Designing a minibinder against an HNH endonuclease

A histidine at the end of a helix, followed by a glycine and a glutamate, marked this site on an HNH endonuclease from Pseudomonadota. A 63-residue, three-helix minibinder met that corner with its first and second helices, while its first and third reached an acidic stretch nearby. Structures and outcomes alike were computed, and nothing was measured experimentally.

The target sequence: MGNRTPDISRIRDLLEYNPETGVFMWKPKPAGHKRASGYISIHIDGVEIKAHRLAWFLVHGEWPQDRIDHINGDPSDNRISNLRDATARINAENQRRAKVTNQAKLLGVTWHAKRGKWQAEISTNGKKKYLGLFESAEEAHLAYLDAKRALHQGCTI

The starting binder: MVSPELVALMRRRHINVVRKLGRLPSEAELAEVREIYRRGRRGEITAAEFVRLYREWLARLAQ

Predicted structure:
Amino acid sequence: MGNRTPDISRIRDLLEYNPETGVFMWKPKPAGHKRASGYISIHIDGVEIKAHRLAWFLVHGEWPQDRIDHINGDPSDNRISNLRDATARINAENQRRAKVTNQAKLLGVTWHAKRGKWQAEISTNGKKKYLGLFESAEEAHLAYLDAKRALHQGCTI
Amino acid sequence: MVSPELVALMRRRHINVVRKLGRLPSEAELAEVREIYRRGRRGEITAAEFVRLYREWLARLAQ
């Protein structure tokens, strides 16, 4: 008897009622709450999960192995296009820096006119090794850097 | 062994595909790309194979 009826407007916002079945259903609402830090937290079964990390998992299929940055600096903006792992930020900074210094030249990469794709090659010990054809110059260049890095590690003995 | 930088590059394309998809990838679809990540990180496939397999997966996802 001491309890008050909730505001009817709030009841209509939260619930759907089916008069044929008698069933009530909760209407969907945004999950999570903004912390003082600005990040959104979601509580599920007593577990607190940061929304940007959950969004990453739902899109990519694995939990982030490093921190996830918000590109625009707004920690509550969890659109997948606004999320970036630390590796992607470092890679973008390195590419921007390289374009300033070397006029966008990409080592190990050439245009393959017949296939309309970018070719990656690496030379070692006087021999060329074909690394593949790629749809972008950036993909080809990263394949070259991966191959170069692997050769460096193999030469430490 | 595929670098974290190459994974991150492919994930930028991955994000763009999912944004256009109008749905999240299913658990079955994600299981496929998890295998590609695993093989790339373990050195079981080359960087070129990693990129090819990932691009093929993205194409199937976008159908």

The histidine was the target's H60, the glutamate was its E62, and its acidic stretch included E138, E139 and D146. Every replacement was made in the binder, each time on the best design so far.

The first mutant, E5A, scored level with the starting design and was not kept. Near the start of helix 1, the glutamate had rested against target T87, whereas the alanine made a backbone hydrogen bond to target N91, apparently an even trade.

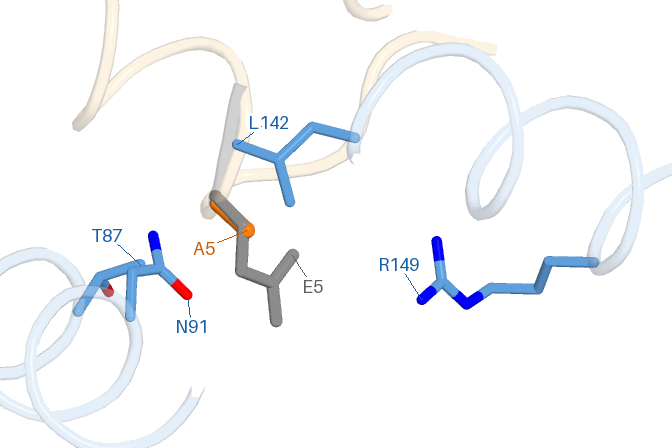
E5A is shown with the old side chain in gray, the new one in orange, and target T87, N91, L142 and R149 in blue. Here and below, any dashes link polar atoms that lie close in one sampled model; the text follows the consensus of the predictions, so the two can differ.

L30T, in helix 2, was disfavored by the calculation. Leucine had covered target H60 and G61, but the shorter, more polar threonine reached only G61. The binder's Y37 also lost its hydrogen bond to the H60 backbone, suggesting a looser fit around this corner.

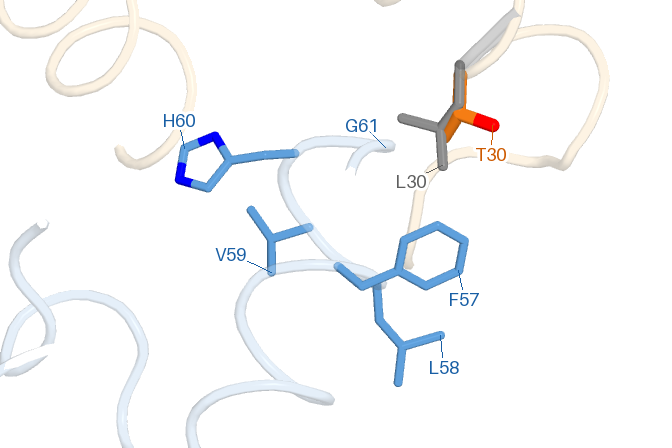
L30T is shown beside target V59, H60 and G61.

I15F scored far below the starting design. From helix 1, isoleucine had nestled against target H60 and I80. The mutant could not be placed reliably, so crowding by the rigid ring remained only a possible cause.

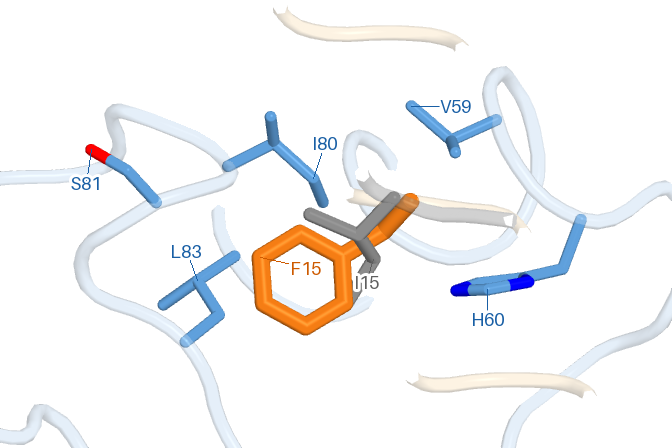
I15F appears with target H60, I80 and L83.

E5P+L24R was strongly disfavored. The glutamate had touched target T87, and the leucine, in the loop after helix 1, had lain against target L58. No dependable binding arrangement emerged, and neither replacement could be blamed alone.

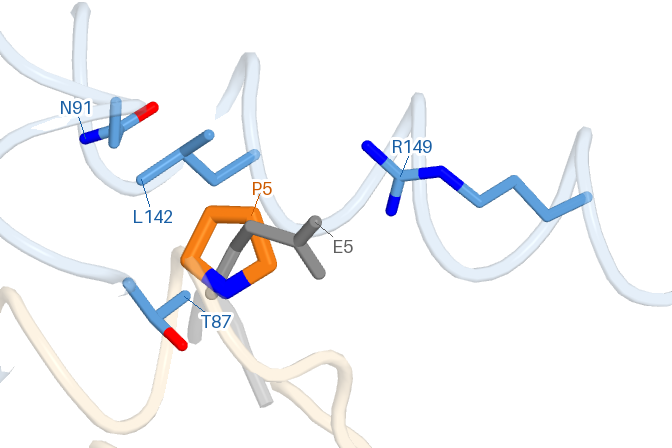
E5P is shown near target T87 and N91.

Y37R, in helix 2, was predicted to bind more tightly and became the best design so far. Like tyrosine, arginine hydrogen-bonded to the backbone of target H60 and lay against target E62, but its positive charge added a salt bridge to that glutamate, the likely source of the gain. Elsewhere, binder R12 gained a hydrogen bond to the backbone of target L83, while binder R19 left target I80 and S81.

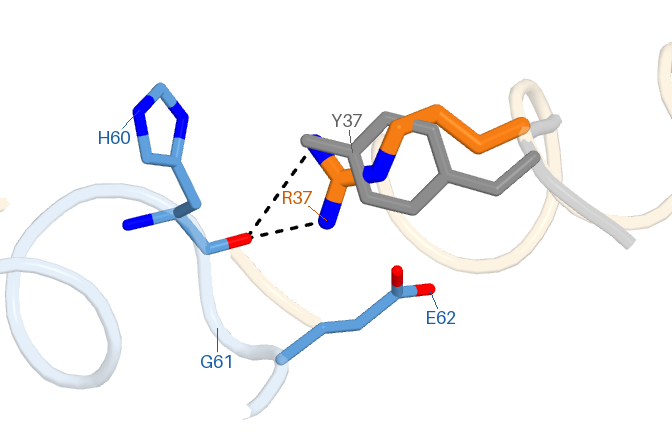
Y37R is shown with target H60, G61 and E62.

H14F scored far below this new best. The binder's histidine, in helix 1, had leaned on target V59 and H60, hydrogen-bonding to H60 and to the V59 backbone. A phenylalanine side chain could supply neither bond, a plausible explanation, although there was no trustworthy model of the complex to check.

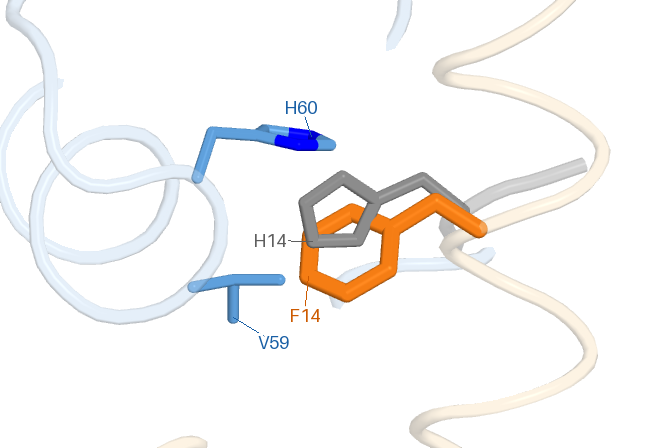
H14F appears beside target V59 and H60.

The calculation strongly disfavored R13Q+L24G. In helix 1, arginine had formed a hydrogen bond to target S136 and a salt bridge to target E139; neutral glutamine managed only a hydrogen bond to E139. Glycine gave up the loop's hold on target L58. Either loss could have mattered.

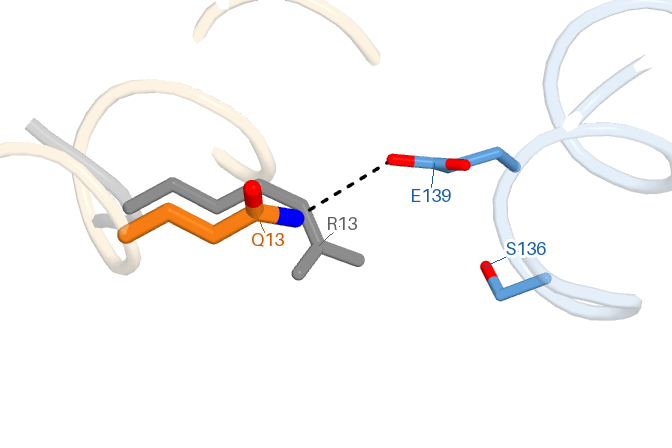
R13Q is shown with target S136 and E139.

E5A+R11K scored above the best design so far, and both replacements were carried forward. In this background, binder E5 had formed a salt bridge with target R149 but also sat near the like charge of target D146. Alanine removed both interactions and kept the backbone hydrogen bond to target N91. Further along helix 1, lysine preserved arginine's salt bridge to target E62, gave up target W56 and D85, and added a backbone hydrogen bond to target H60. The earlier tie for E5A hinted that the lysine or the combination was responsible, but R11K was never tried alone.

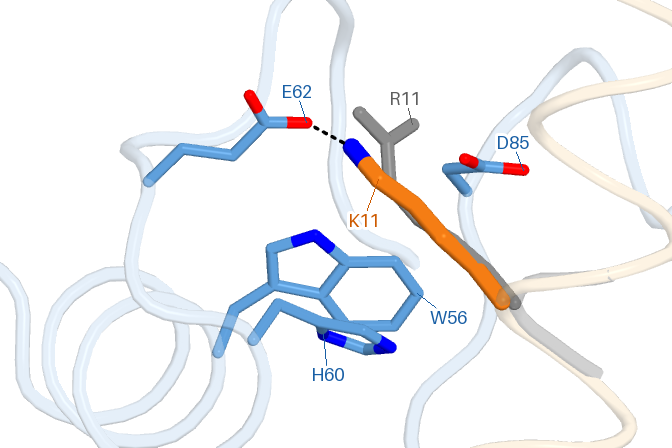
R11K appears among target W56, H60, E62 and D85.

R19I+R37K was predicted to bind more weakly. Position 19, late in helix 1, moved from target S81 to I80. Lysine at 37 still bonded to the backbone of target H60, but both it and binder K11 now lacked salt bridges to target E62. Positive charge alone may not have substituted for arginine's reach, though R19I could have contributed.

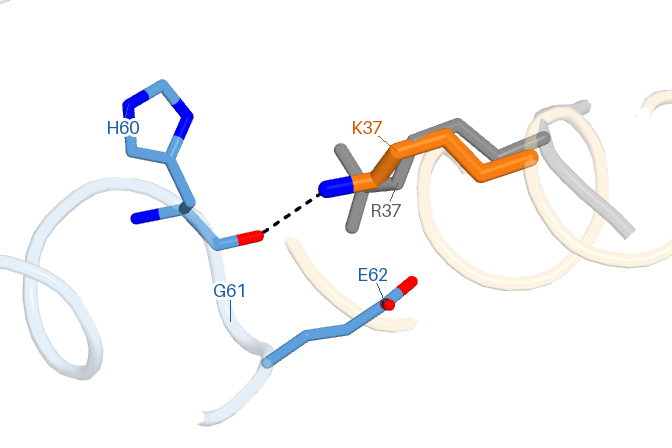
R37K is shown beside target H60, G61 and E62.

A5I+R37E scored far below the best design so far. Isoleucine exchanged the backbone hydrogen bond to target N91 for packing against target N91 and L142. Glutamate put a negative charge beside target E62, where arginine had made a salt bridge, and binder K11 lost its own bridge there too. Repulsion was a likely contributor.

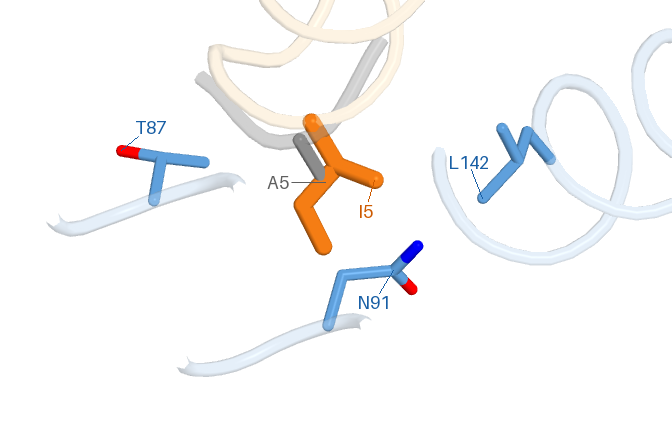
A5I appears with target T87, N91 and L142.

For I15W+R37L, the prediction was much weaker binding. Tryptophan retained isoleucine's contacts with target W56, H60 and I80, spread onto target A55, V59 and L83, and hydrogen-bonded to the I80 and L83 backbones. Leucine, however, only grazed target E62, losing arginine's salt bridge and its bond to the H60 backbone. The pair left the two effects entangled.

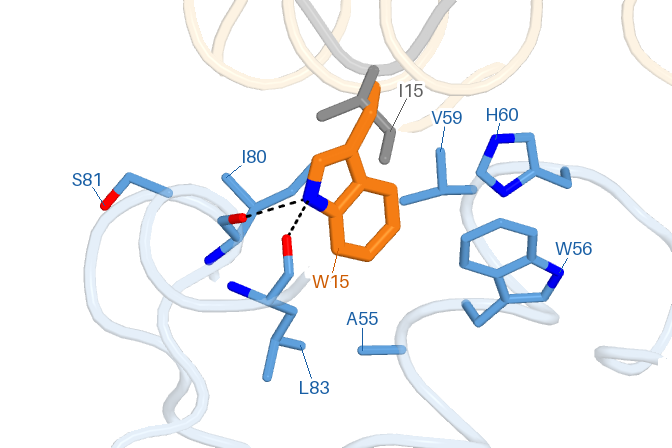
I15W is shown among target A55, W56, V59, H60, I80 and L83.

L9Y+A48L was heavily disfavored. The leucine in helix 1 had sat against target E138, E139 and L142, and the alanine in helix 3 against target F134. In the mutant the binder shifted: tyrosine reached target L131, F134, A143 and D146, the new leucine met L142, and binder S3 switched its hydrogen bonds from D146 to E139. The original arrangement perhaps had no room for the added bulk.

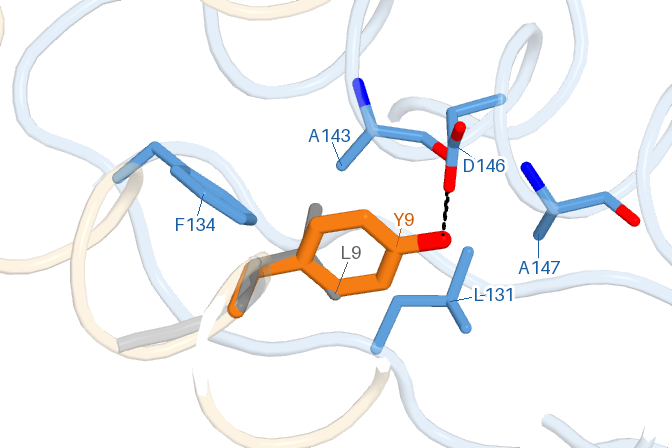
L9Y is shown with target L131, F134, A143 and D146, the old binder superimposed on the new pose.

S3Y+R19M was favored by the calculation and became the best design so far. In the binder's opening loop, tyrosine lay against target D146 in place of serine's hydrogen bonds. Binder P4 also settled against D146, and binder A5 gained a backbone hydrogen bond to it and contact with target L142. Methionine touched target I80 as well as S81, plausibly suiting that nonpolar neighbor better than arginine had. The credit could not be divided between them.

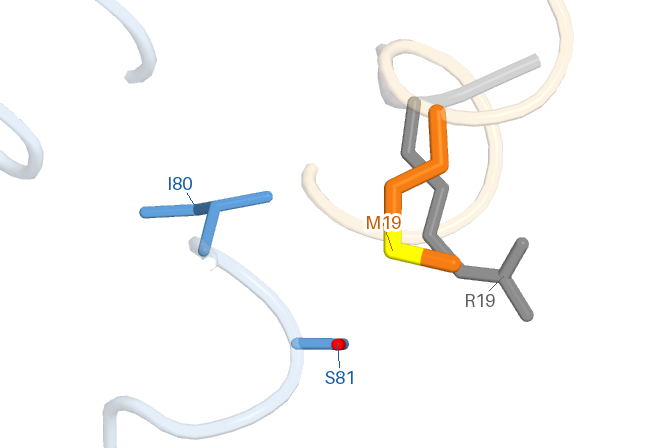
R19M appears beside target I80 and S81.

Much weaker binding was predicted for L6I+V51K. In helix 1, leucine had fitted against target E139, L142 and A143, with a backbone hydrogen bond to target D146; in helix 3, valine had met target F134 and E139. The mutant's placement was uncertain, so contacts could not show whether the altered branching or the new charge was at fault.

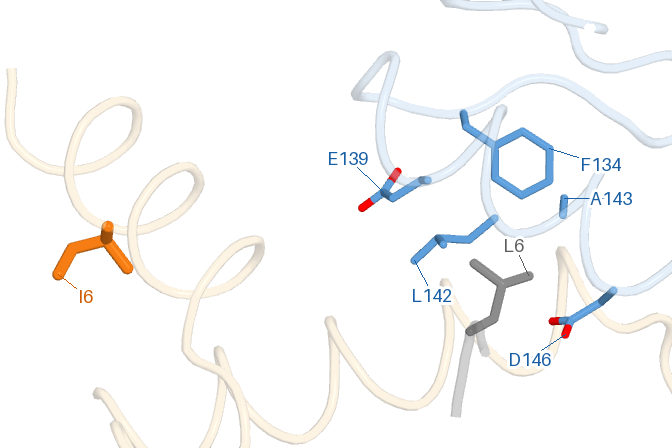
L6I is shown with target E139, L142, A143 and D146, the mutant superimposed on the earlier design's pose.

P4E+R37G scored far below the best design so far. Proline, opening helix 1, had rested on target D146, where a glutamate risked repulsion. Glycine removed the side chain that had engaged target H60 and E62. Both explanations were inferences, since the mutant gave no reliable complex.

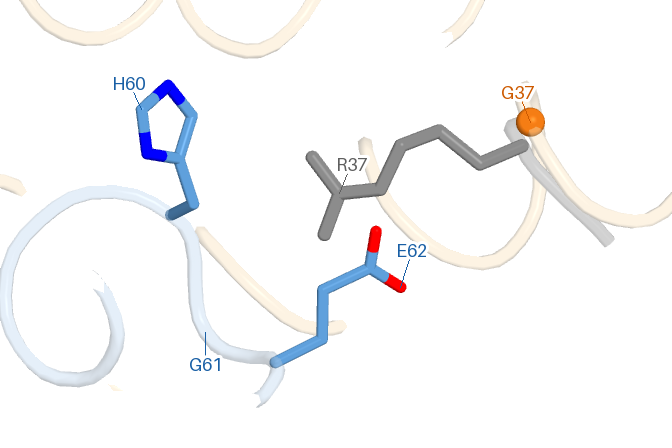
R37G is shown with target H60, G61 and E62, the mutant overlaid on the earlier design's pose.

I15W, this time alone, was disfavored. Tryptophan again reached beyond isoleucine's contacts to target V59 and L83, and bonded to the backbone of target I80. Yet binder A5 lost its bond to target N91, and binder A8 left target T87 and A88. The large ring may have gained local contact by displacing the start of helix 1.

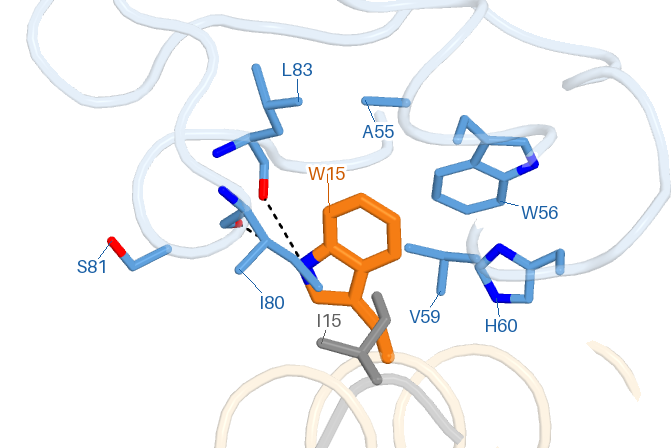
I15W appears among target W56, V59, H60, I80 and L83.

A5P+R13E was predicted to bind more weakly. Proline, which has no backbone amide hydrogen, touched target T87 and N91 but lost alanine's backbone bonds to target N91 and D146. Glutamate turned a salt bridge with target E139 into a meeting of like charges. Either change could have caused the decline.

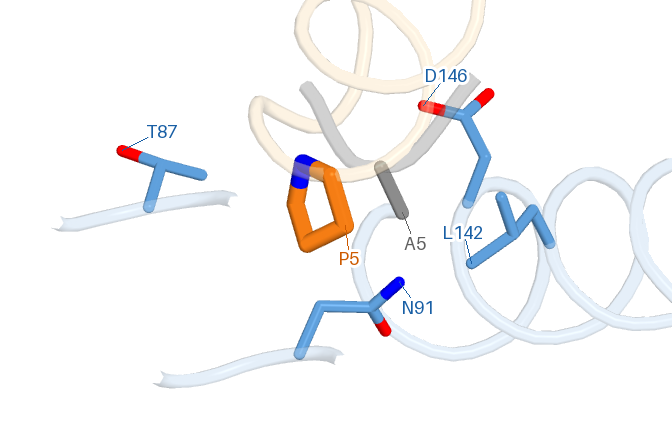
A5P is shown with target T87, N91, L142 and D146.

The best design overall carried S3Y+E5A+R11K+R19M+Y37R. It scored far above the start, and its interface was predicted with confidence.

Its sequence: MVYPALVALMKRRHINVVMKLGRLPSEAELAEVREIRRRGRRGEITAAEFVRLYREWLARLAQ

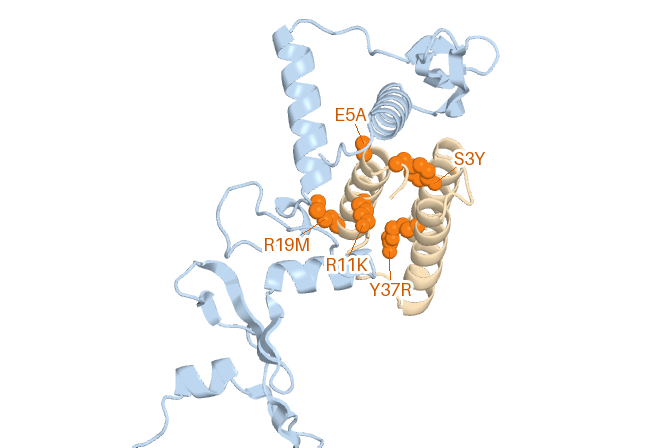
The whole final complex is shown with the target in pale blue, the binder in pale orange, and side chains differing from the start as orange spheres.

Taken together, the predictions favored positive side chains facing the target's acids: binder K11, R37 and R41 around target E62, and binder R13 and R55 at target E139. Arginine at 37 had the clearest support, while R41 and R55 were never varied. Around target V59, H60 and I80, they favored a hydrogen-bonding histidine at binder position 14 and medium-sized nonpolar side chains at 15 and 30. Evidence from paired replacements also supported keeping binder L6, L9, L24, A48 and V51, along with Y3, a small A5 and a flexible M19. The changes to avoid were aromatic replacements at 14 or 15, a shorter polar residue at 30, and probably any acid facing the target's own. Extra contact at one position did not ensure tighter predicted binding.